Target: oxidoreductase molybdopterin-binding domain-containing protein from Rhizobium

Target sequence: MSANKLQIGVSAALFLIASSASAGQIILDGEVKPPVKISSEQFESFPHIELVVKGQDGTLFKYSGVELSKILTFAKIPIKGDLKGKDIDKYLVALGADGFGAVFSLPEFDAGKFIVADKLNGKPLAVTDGPLQIISPDETRRSRWVKNLVRLTIQRARP

Starting binder: MSAYDFAREQLKNNPEALKEFERLFRKLKRNFGRFLFDDGLALAPMPKFGISEEQYYEWKAYQ

The two are predicted to dock like this:
């Protein structure tokens, strides 16, 4: 139950707005049948890696999280060596609960270093960014650093 | 009934939350409505308001 005015209109179990979601969950759907849920327990069980990103003033930001490619492979989405011609026109739309999203093609996972971060400098992400955020460190801008990531929808490009 | 309508029903007694949910849905629809169906666009912001996807599908099964 929500602890604030955003009650679900059922029983009033007390927890934060990002209550159960404070543990972070991701739904993969679209060209993923059946849909796959990455529970917070599952996310924590994946190997975590660290990426260091340098800010414009030289400040170092150490993000910790799960490679996005690992999440895609867990959901049996073909990438890297498993990506065949019939799937080359697929892409994913990453959606944040804050109404933002970004697009990634499947081929860019051959070399791209994308993670779904749950920590920054050893601490949980700020509420405005987390609990999960996509980090795409090799891009000049943070255009695809989807905050509060909740959904990855696999689509196929159609002429 | 759509996920959008379900969420609005869940939030009907909280005008500020309802307004914010509708704003987030319209934002997503403007940016991704050409690629994604409305249900996916409505489901994405629901967790921010304490509404789970499971609640929607459970309700839908009784319609």
């Amino acid at each position: 139950m929500s602890a604030n005015k955003l009650q679900i209109g059922v029983s009033a179990a007390l927890f934060l707005i990002a209550s159960s979601a404070s543990a972070g969950q991701i739904i993969l759907d679209g060209e993923v049948k059946p849909p796959v849920k990455i529970s917070s327990e599952q996310f924590e069980s994946f190997p975590h890696i660290e990426l260091v990103v340098k800010g414009q003033d030289g400040t170092l930001f150490k993000y910790s999280g799960v490679e996005l490619s690992k999440i895609l492979t867990f959901a049996k989405i073909p990438i890297k060596g498993d990506l065949k011609g019939k799937d080359i026109d697929k892409y994913l739309v990453a959606l944040g609960a804050d109404g933002f999203g970004a697009v990634f093609s499947l081929p860019e996972f051959d070399a791209g270093k994308f993670i779904v971060a749950d920590k920054l400098n050893g601490k949980p992400l700020a509420v405005t960014d987390g609990p999960l955020q996509i980090i795409s460190p090799d891009e000049t801008r943070r255009s695809r650093w989807v905050k509060n990531l909740v959904r990855l929808t696999i689509q196929r490009a159609r002429p | 009934m759509s996920a959008y309508d379900f969420a609005r029903e869940q939030l009907k007694n909280n005008p500020e939350a309802l307004k914010e949910f509708e704003r987030l849905f319209r934002k997503l629809k403007r940016n991704f409505g050409r690629f994604l169906f409305d249900d996916g666009l409505a489901l994405a912001p629901m967790p921010k308001f304490g509404i789970s996807e499971e609640q929607y599908y459970e309700w839908k099964a009784y319609q």

Every structure and effect described here comes from computational prediction, not measurement.

## Step 1: N14Q

Q: Is the N14Q variant worth pursuing for binding?

A: Not for binding, which is predicted to be about the same. Neither amide side chain makes lasting target contact from this binder loop. Binder Lys48 gains packing with target Ala97, to no evident benefit, and the starting design remains the current lead.

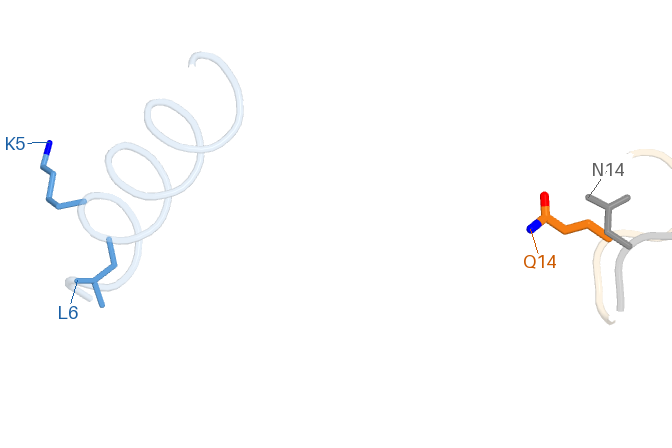
N14Q, with the old side chain in gray, the new one in orange, and target Lys5 and Leu6 in blue. These views use one predicted model apiece and draw its polar contacts as dashes; the text counts only contacts that most of the models share.

## Step 2: F37P

Q: Does F37P make this a weaker binder?

A: Not weaker; it is predicted to be stronger, and becomes the current lead. The binder's loop residue Phe37 has no consistent contact, while proline just grazes target Gln155. So light a touch explains little, but proline may steady the loop carrying binder Phe35 and Leu36.

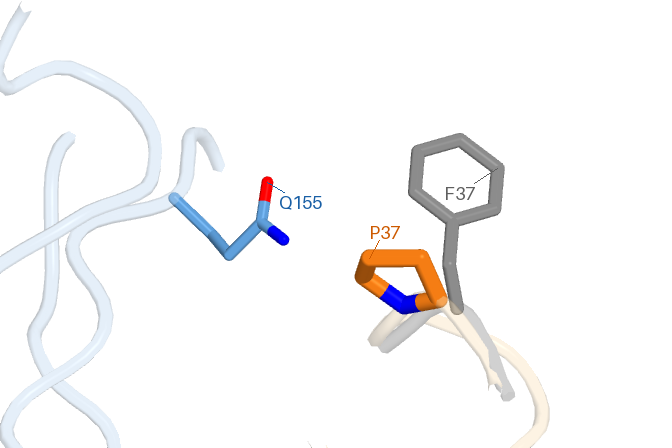
F37P, shown with target Gln155.

## Step 3: L28Q and F32Q

Q: Does the variant with L28Q and F32Q gain or lose affinity?

A: It loses a great deal of predicted affinity. From binder helix 2, Leu28 rests on target Gly99, and Phe32 covers target Val93, Leu95 and Gly101. The variant cannot be placed reliably. Polar glutamines probably suit this nonpolar patch poorly, though their separate effects are unknown.

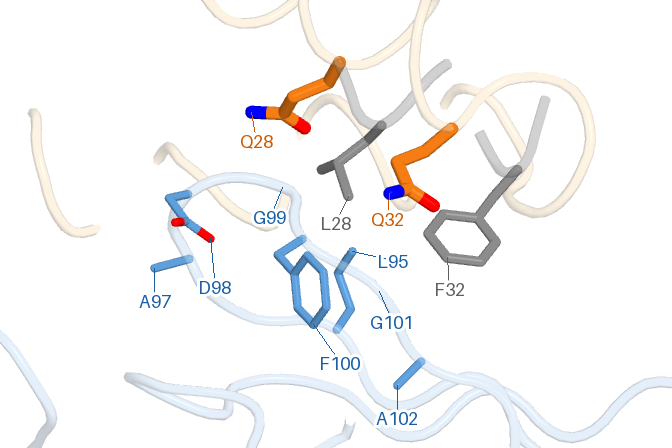
L28Q and F32Q, with target residues including Leu95, Gly99 and Gly101.

## Step 4: P45M

Q: Is P45M likely to strengthen binding?

A: No, it is predicted to weaken it severely. Pro45, in binder helix 3, only brushes target Ala97, yet with methionine no convincing complex emerges. The contact alone does not explain this; perhaps the long side chain lacks room.

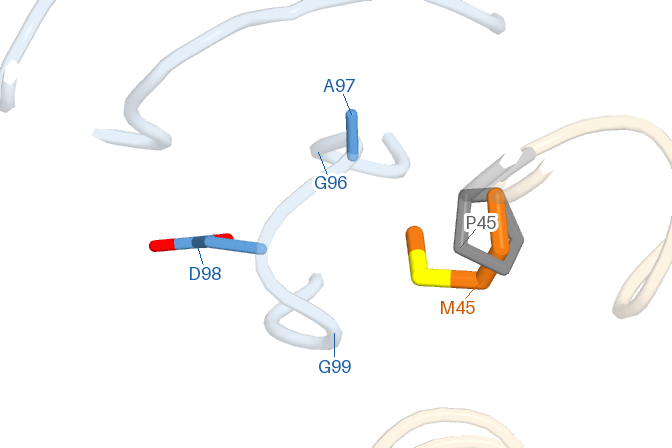
P45M laid onto the earlier design's pose, with target residues Gly96 to Gly99.

## Step 5: L36P and K48R

Q: Do L36P and K48R give the target a stronger partner than the current lead?

A: No, a weaker one, as modelled. Leu36, in the binder loop, lies against target Val93, Leu95, Thr153 and Gln155. Proline keeps only Val93 and Thr153, and binder Phe35 loses its backbone hydrogen bond to target Gln155.

In binder helix 3, Arg48 presses on target Ala97 and Asp98, where lysine only skimmed Ala97. Binder Leu28 and Leu41 also pick up target Phe100 and Leu95, respectively. The loop's losses plausibly outweigh these gains, but neither mutation is tested alone.

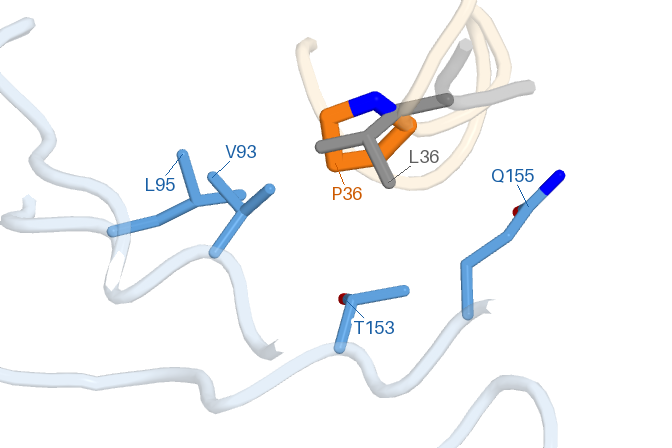
L36P, with target Val93, Leu95, Thr153 and Gln155.

## Step 6: K27Y and L43D

Q: Are K27Y and L43D together expected to enhance or reduce affinity?

A: They are expected to reduce it sharply. Binder Lys27 (helix 2) meets target Gly99, and binder Leu43 (helix 3) lies along target Arg151. Aspartate could in principle pair with that arginine, but the variant has no dependable placement. Lost nonpolar packing, tyrosine's bulk or both may be responsible.

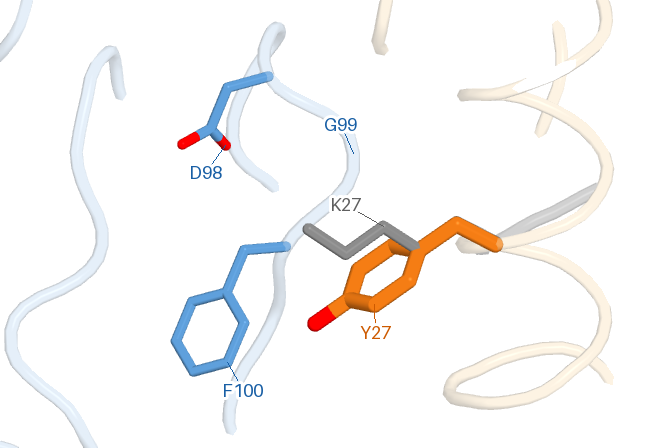
K27Y laid onto the earlier design's pose, with target Asp98, Gly99 and Phe100.

## Step 7: G40T

Q: Is G40T worth pursuing for binding?

A: Yes, it is predicted to bind better, and joins F37P in the current lead. Gly40, in binder helix 3, lightly touches target Leu95 and Arg151. Threonine keeps these and just reaches target Asp29 and Thr153. It may fill a small gap, or restrain a backbone that glycine leaves flexible.

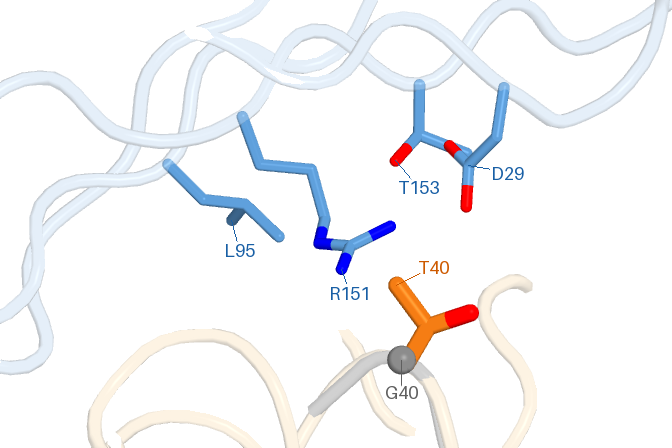
G40T, with the old binder laid onto the new pose beside target Asp29, Leu95, Arg151 and Thr153.

## Step 8: E53Y

Q: Does E53Y make this a weaker binder?

A: Yes, far weaker in the prediction. Glu53, in binder helix 4, forms a salt bridge with target Arg151. Tyrosine instead lies against target Gln25 and Ile27, while binder Lys48 gains packing with target Ala97. The added packing apparently cannot replace the charge pair.

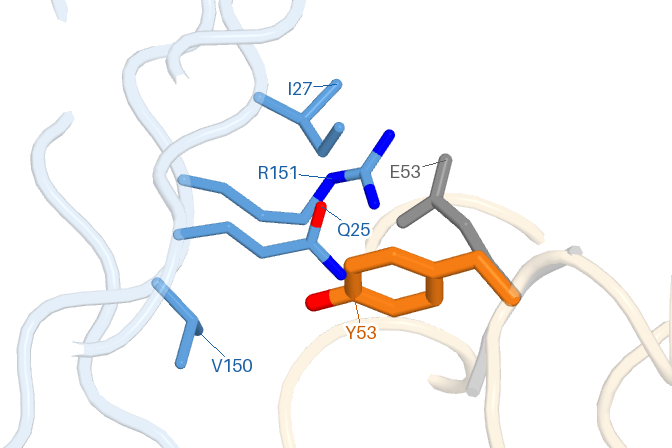
E53Y, with target Gln25, Ile27, Val150 and Arg151.

## Step 9: L36R

Q: Does the L36R variant gain or lose affinity?

A: Its computed affinity drops steeply. Binder Leu36 sits on target strand residues Val93, Leu95, Thr153 and Gln155, and with arginine the binder's position becomes uncertain. Burying a charge against valine and leucine is probably too costly.

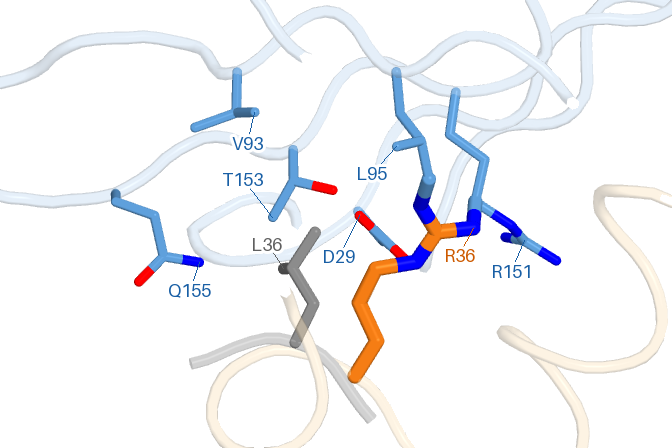
L36R, with target residues including Val93, Leu95, Thr153 and Gln155.

## Step 10: L28K

Q: Is L28K likely to strengthen binding?

A: No, predicted binding is much weaker. Binder Leu28 packs against target Gly99, whereas lysine hydrogen-bonds to the backbone of target Gly96 and Asp98. Binder Lys48 also gains a salt bridge to target Asp98. These polar contacts may not repay the cost of stripping water from lysine and giving up leucine's fit.

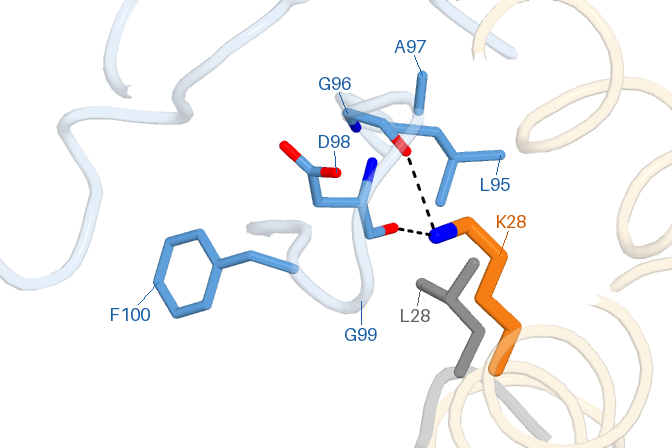
L28K, with target residues Leu95 to Phe100.

## Step 11: A44V and E53I

Q: Do A44V and E53I give the target a stronger partner than the current lead?

A: No, a far weaker one is predicted, with no trustworthy arrangement of the complex. Ala44, in binder helix 3, sits against target Leu95, where valine may be crowded. Isoleucine cannot keep binder Glu53's salt bridge to target Arg151, echoing step 8, but either mutation could contribute.

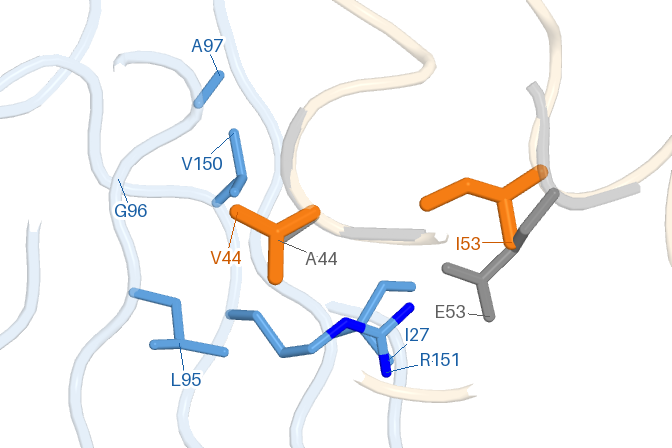
A44V and E53I laid onto the earlier design's pose, with target residues including Leu95 and Arg151.

## Step 12: P45V and P47V

Q: Are P45V and P47V together expected to enhance or reduce affinity?

A: They are expected to enhance it, and both enter the current lead. In binder helix 3, Val45 grazes target Ala97 as proline did, while position 47 goes from brushing target Val150 to packing against it. Binder Leu28 and Lys48 gain packing with target Phe100 and Ala97, respectively. Replacing prolines restores backbone hydrogen-bond donors and may let the helix settle, though neither mutation earns sole credit.

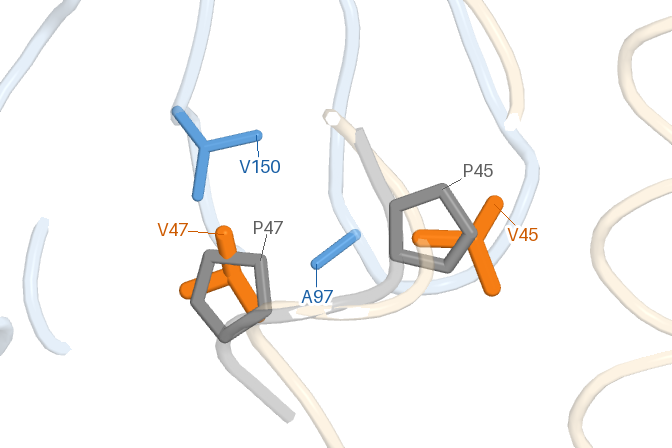
P45V and P47V, with target Ala97 and Val150.

## Step 13: L36W

Q: Is the L36W variant worth pursuing for binding?

A: No, it is predicted to bind much worse. Binder Leu36 nestles among target Val93, Leu95, Thr153 and Gln155, but tryptophan leaves the docking unresolved. Hydrophobic character alone seems insufficient, and the double ring is probably too large.

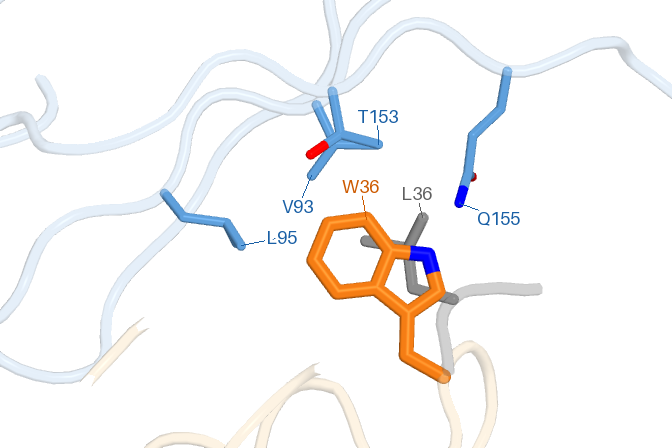
L36W, with target Val93, Leu95, Thr153 and Gln155.

## Step 14: F32H and T40Y

Q: Do F32H and T40Y make this a weaker binder?

A: Yes, much weaker as modelled, and its placement is unreliable. Histidine puts a smaller, more polar ring where binder Phe32 covers target Val93, Leu95 and Gly101. Tyrosine adds bulk where binder Thr40 skims target Asp29, Leu95, Arg151 and Thr153. Either could spoil the fit.

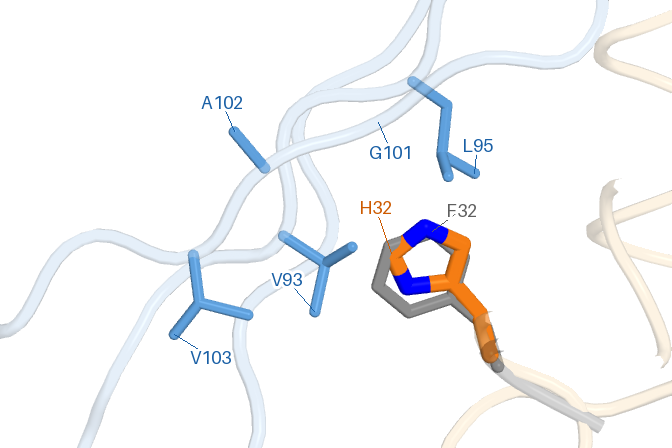
F32H laid onto the earlier design's pose, with target residues including Val93, Leu95 and Gly101.

## Step 15: V47A

Q: Does the V47A variant gain or lose affinity?

A: Neither; predicted affinity is about unchanged, so the current lead keeps Val47. Alanine still meets target Val150 from binder helix 3, and binder Glu53 adds contact with target Ile27. Valine's extra methyl groups therefore seem dispensable.

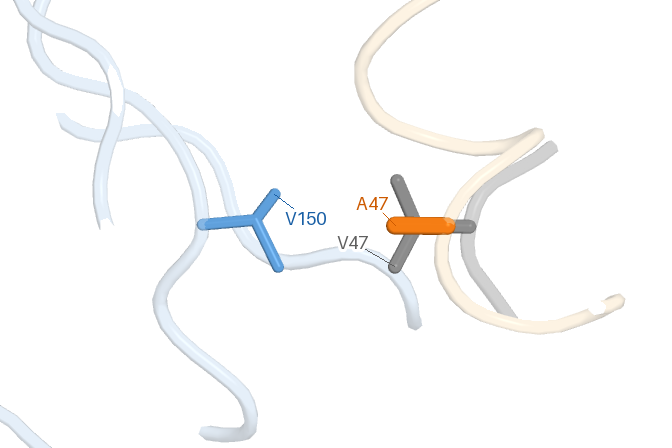
V47A, shown with target Val150.

## Step 16: L36K

Q: Is L36K likely to strengthen binding?

A: No, it is expected to weaken it greatly. Lysine yields no credible complex, whereas binder Leu36 fits the patch around target Val93 and Leu95. Alongside arginine, tryptophan and the paired proline mutation, this suggests that both leucine's shape and its nonpolar character matter.

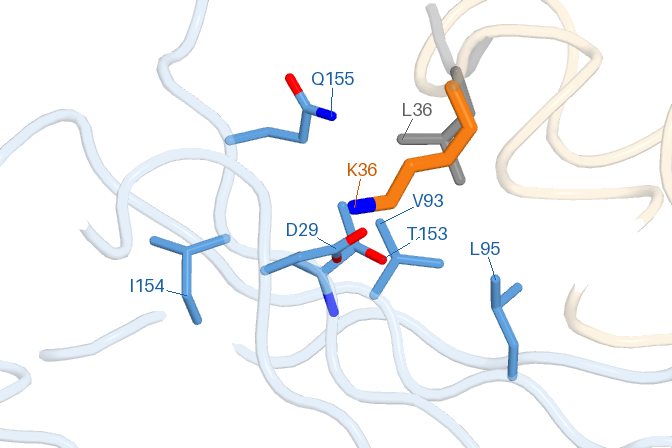
L36K laid onto the earlier design's pose, with target residues including Val93, Leu95 and Thr153.

## Step 17: L43F

Q: Does L43F give the target a stronger partner than the current lead?

A: Yes, a stronger one is predicted, and the mutation is carried forward. Both side chains lie against target Arg151 from binder helix 3, so no new partner explains the gain. The ring may offer arginine a broader surface or a cation–π interaction.

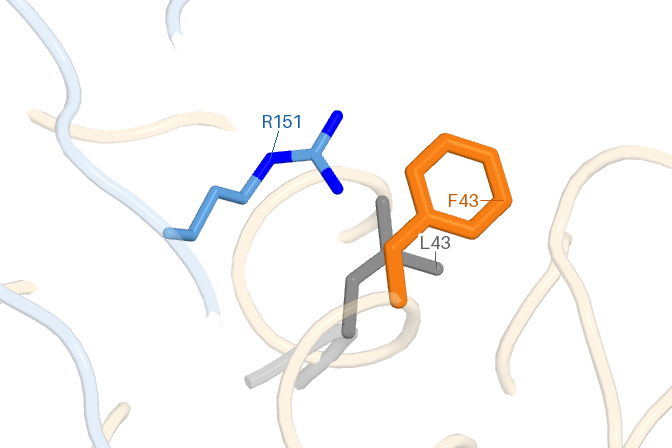
L43F, shown with target Arg151.

## Step 18: Q10Y

Q: Is Q10Y expected to enhance or reduce affinity?

A: It is expected to do neither, and the current lead stands. Gln10, in binder helix 1, has no lasting target contact, and tyrosine only grazes target Phe15. The binder shifts position on the target, with no evident benefit.

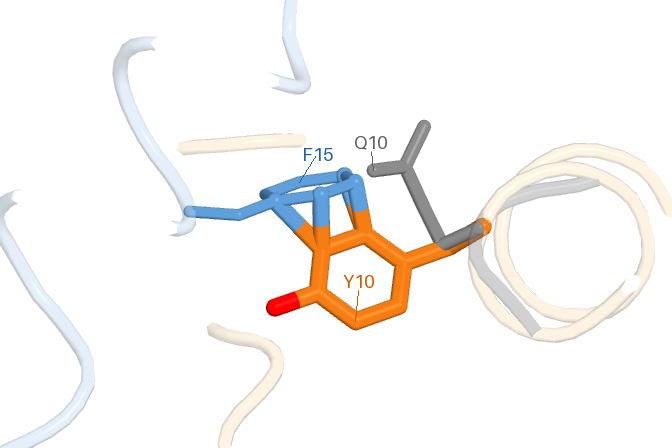
Q10Y, with the old binder laid onto the new pose and target Phe15 drawn.

## The best design

The best design carries F37P, G40T, L43F, P45V and P47V. It is predicted to bind far better than the start, with a confidently modelled interface.

Final binder: MSAYDFAREQLKNNPEALKEFERLFRKLKRNFGRFLPDDTLAFAVMVKFGISEEQYYEWKAYQ

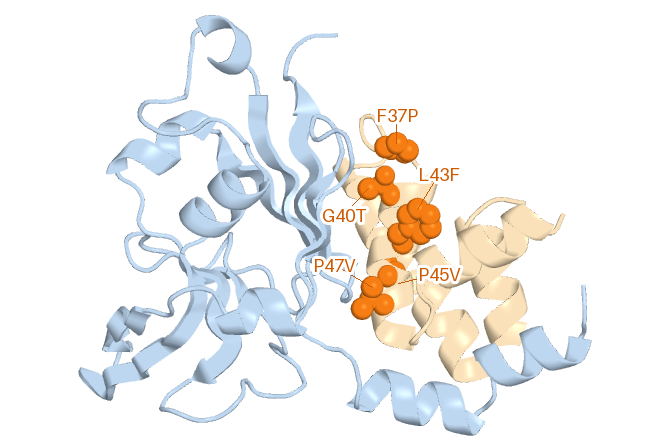
The final complex, with the target pale blue, the binder pale orange and side chains that differ from the start as orange spheres.

## What this target wants

The predictions favor nonpolar cover for the target's strands around Val93 and Leu95, supplied by binder Phe32 and Leu36 with Leu41 and a small Ala44 alongside. Binder Phe35 adds packing against target Tyr91 and a backbone hydrogen bond to target Gln155. At the target's Gly99 and Phe100, leucine is favored in binder position 28.

Target Arg151 appears best served by both a negative charge, from binder Glu53, and an aromatic ring, from binder Phe43. The predictions also favor binder Pro37 and Thr40, and valines replacing the prolines at 45 and 47 together, with alanine serving about as well at 47.

On the binder, they argue against positive charge at 28 or 36, tryptophan at 36, methionine at 45, and trading the Glu53 salt bridge for packing. The mutations tried at binder positions 10 and 14, away from the main interface, make little predicted difference.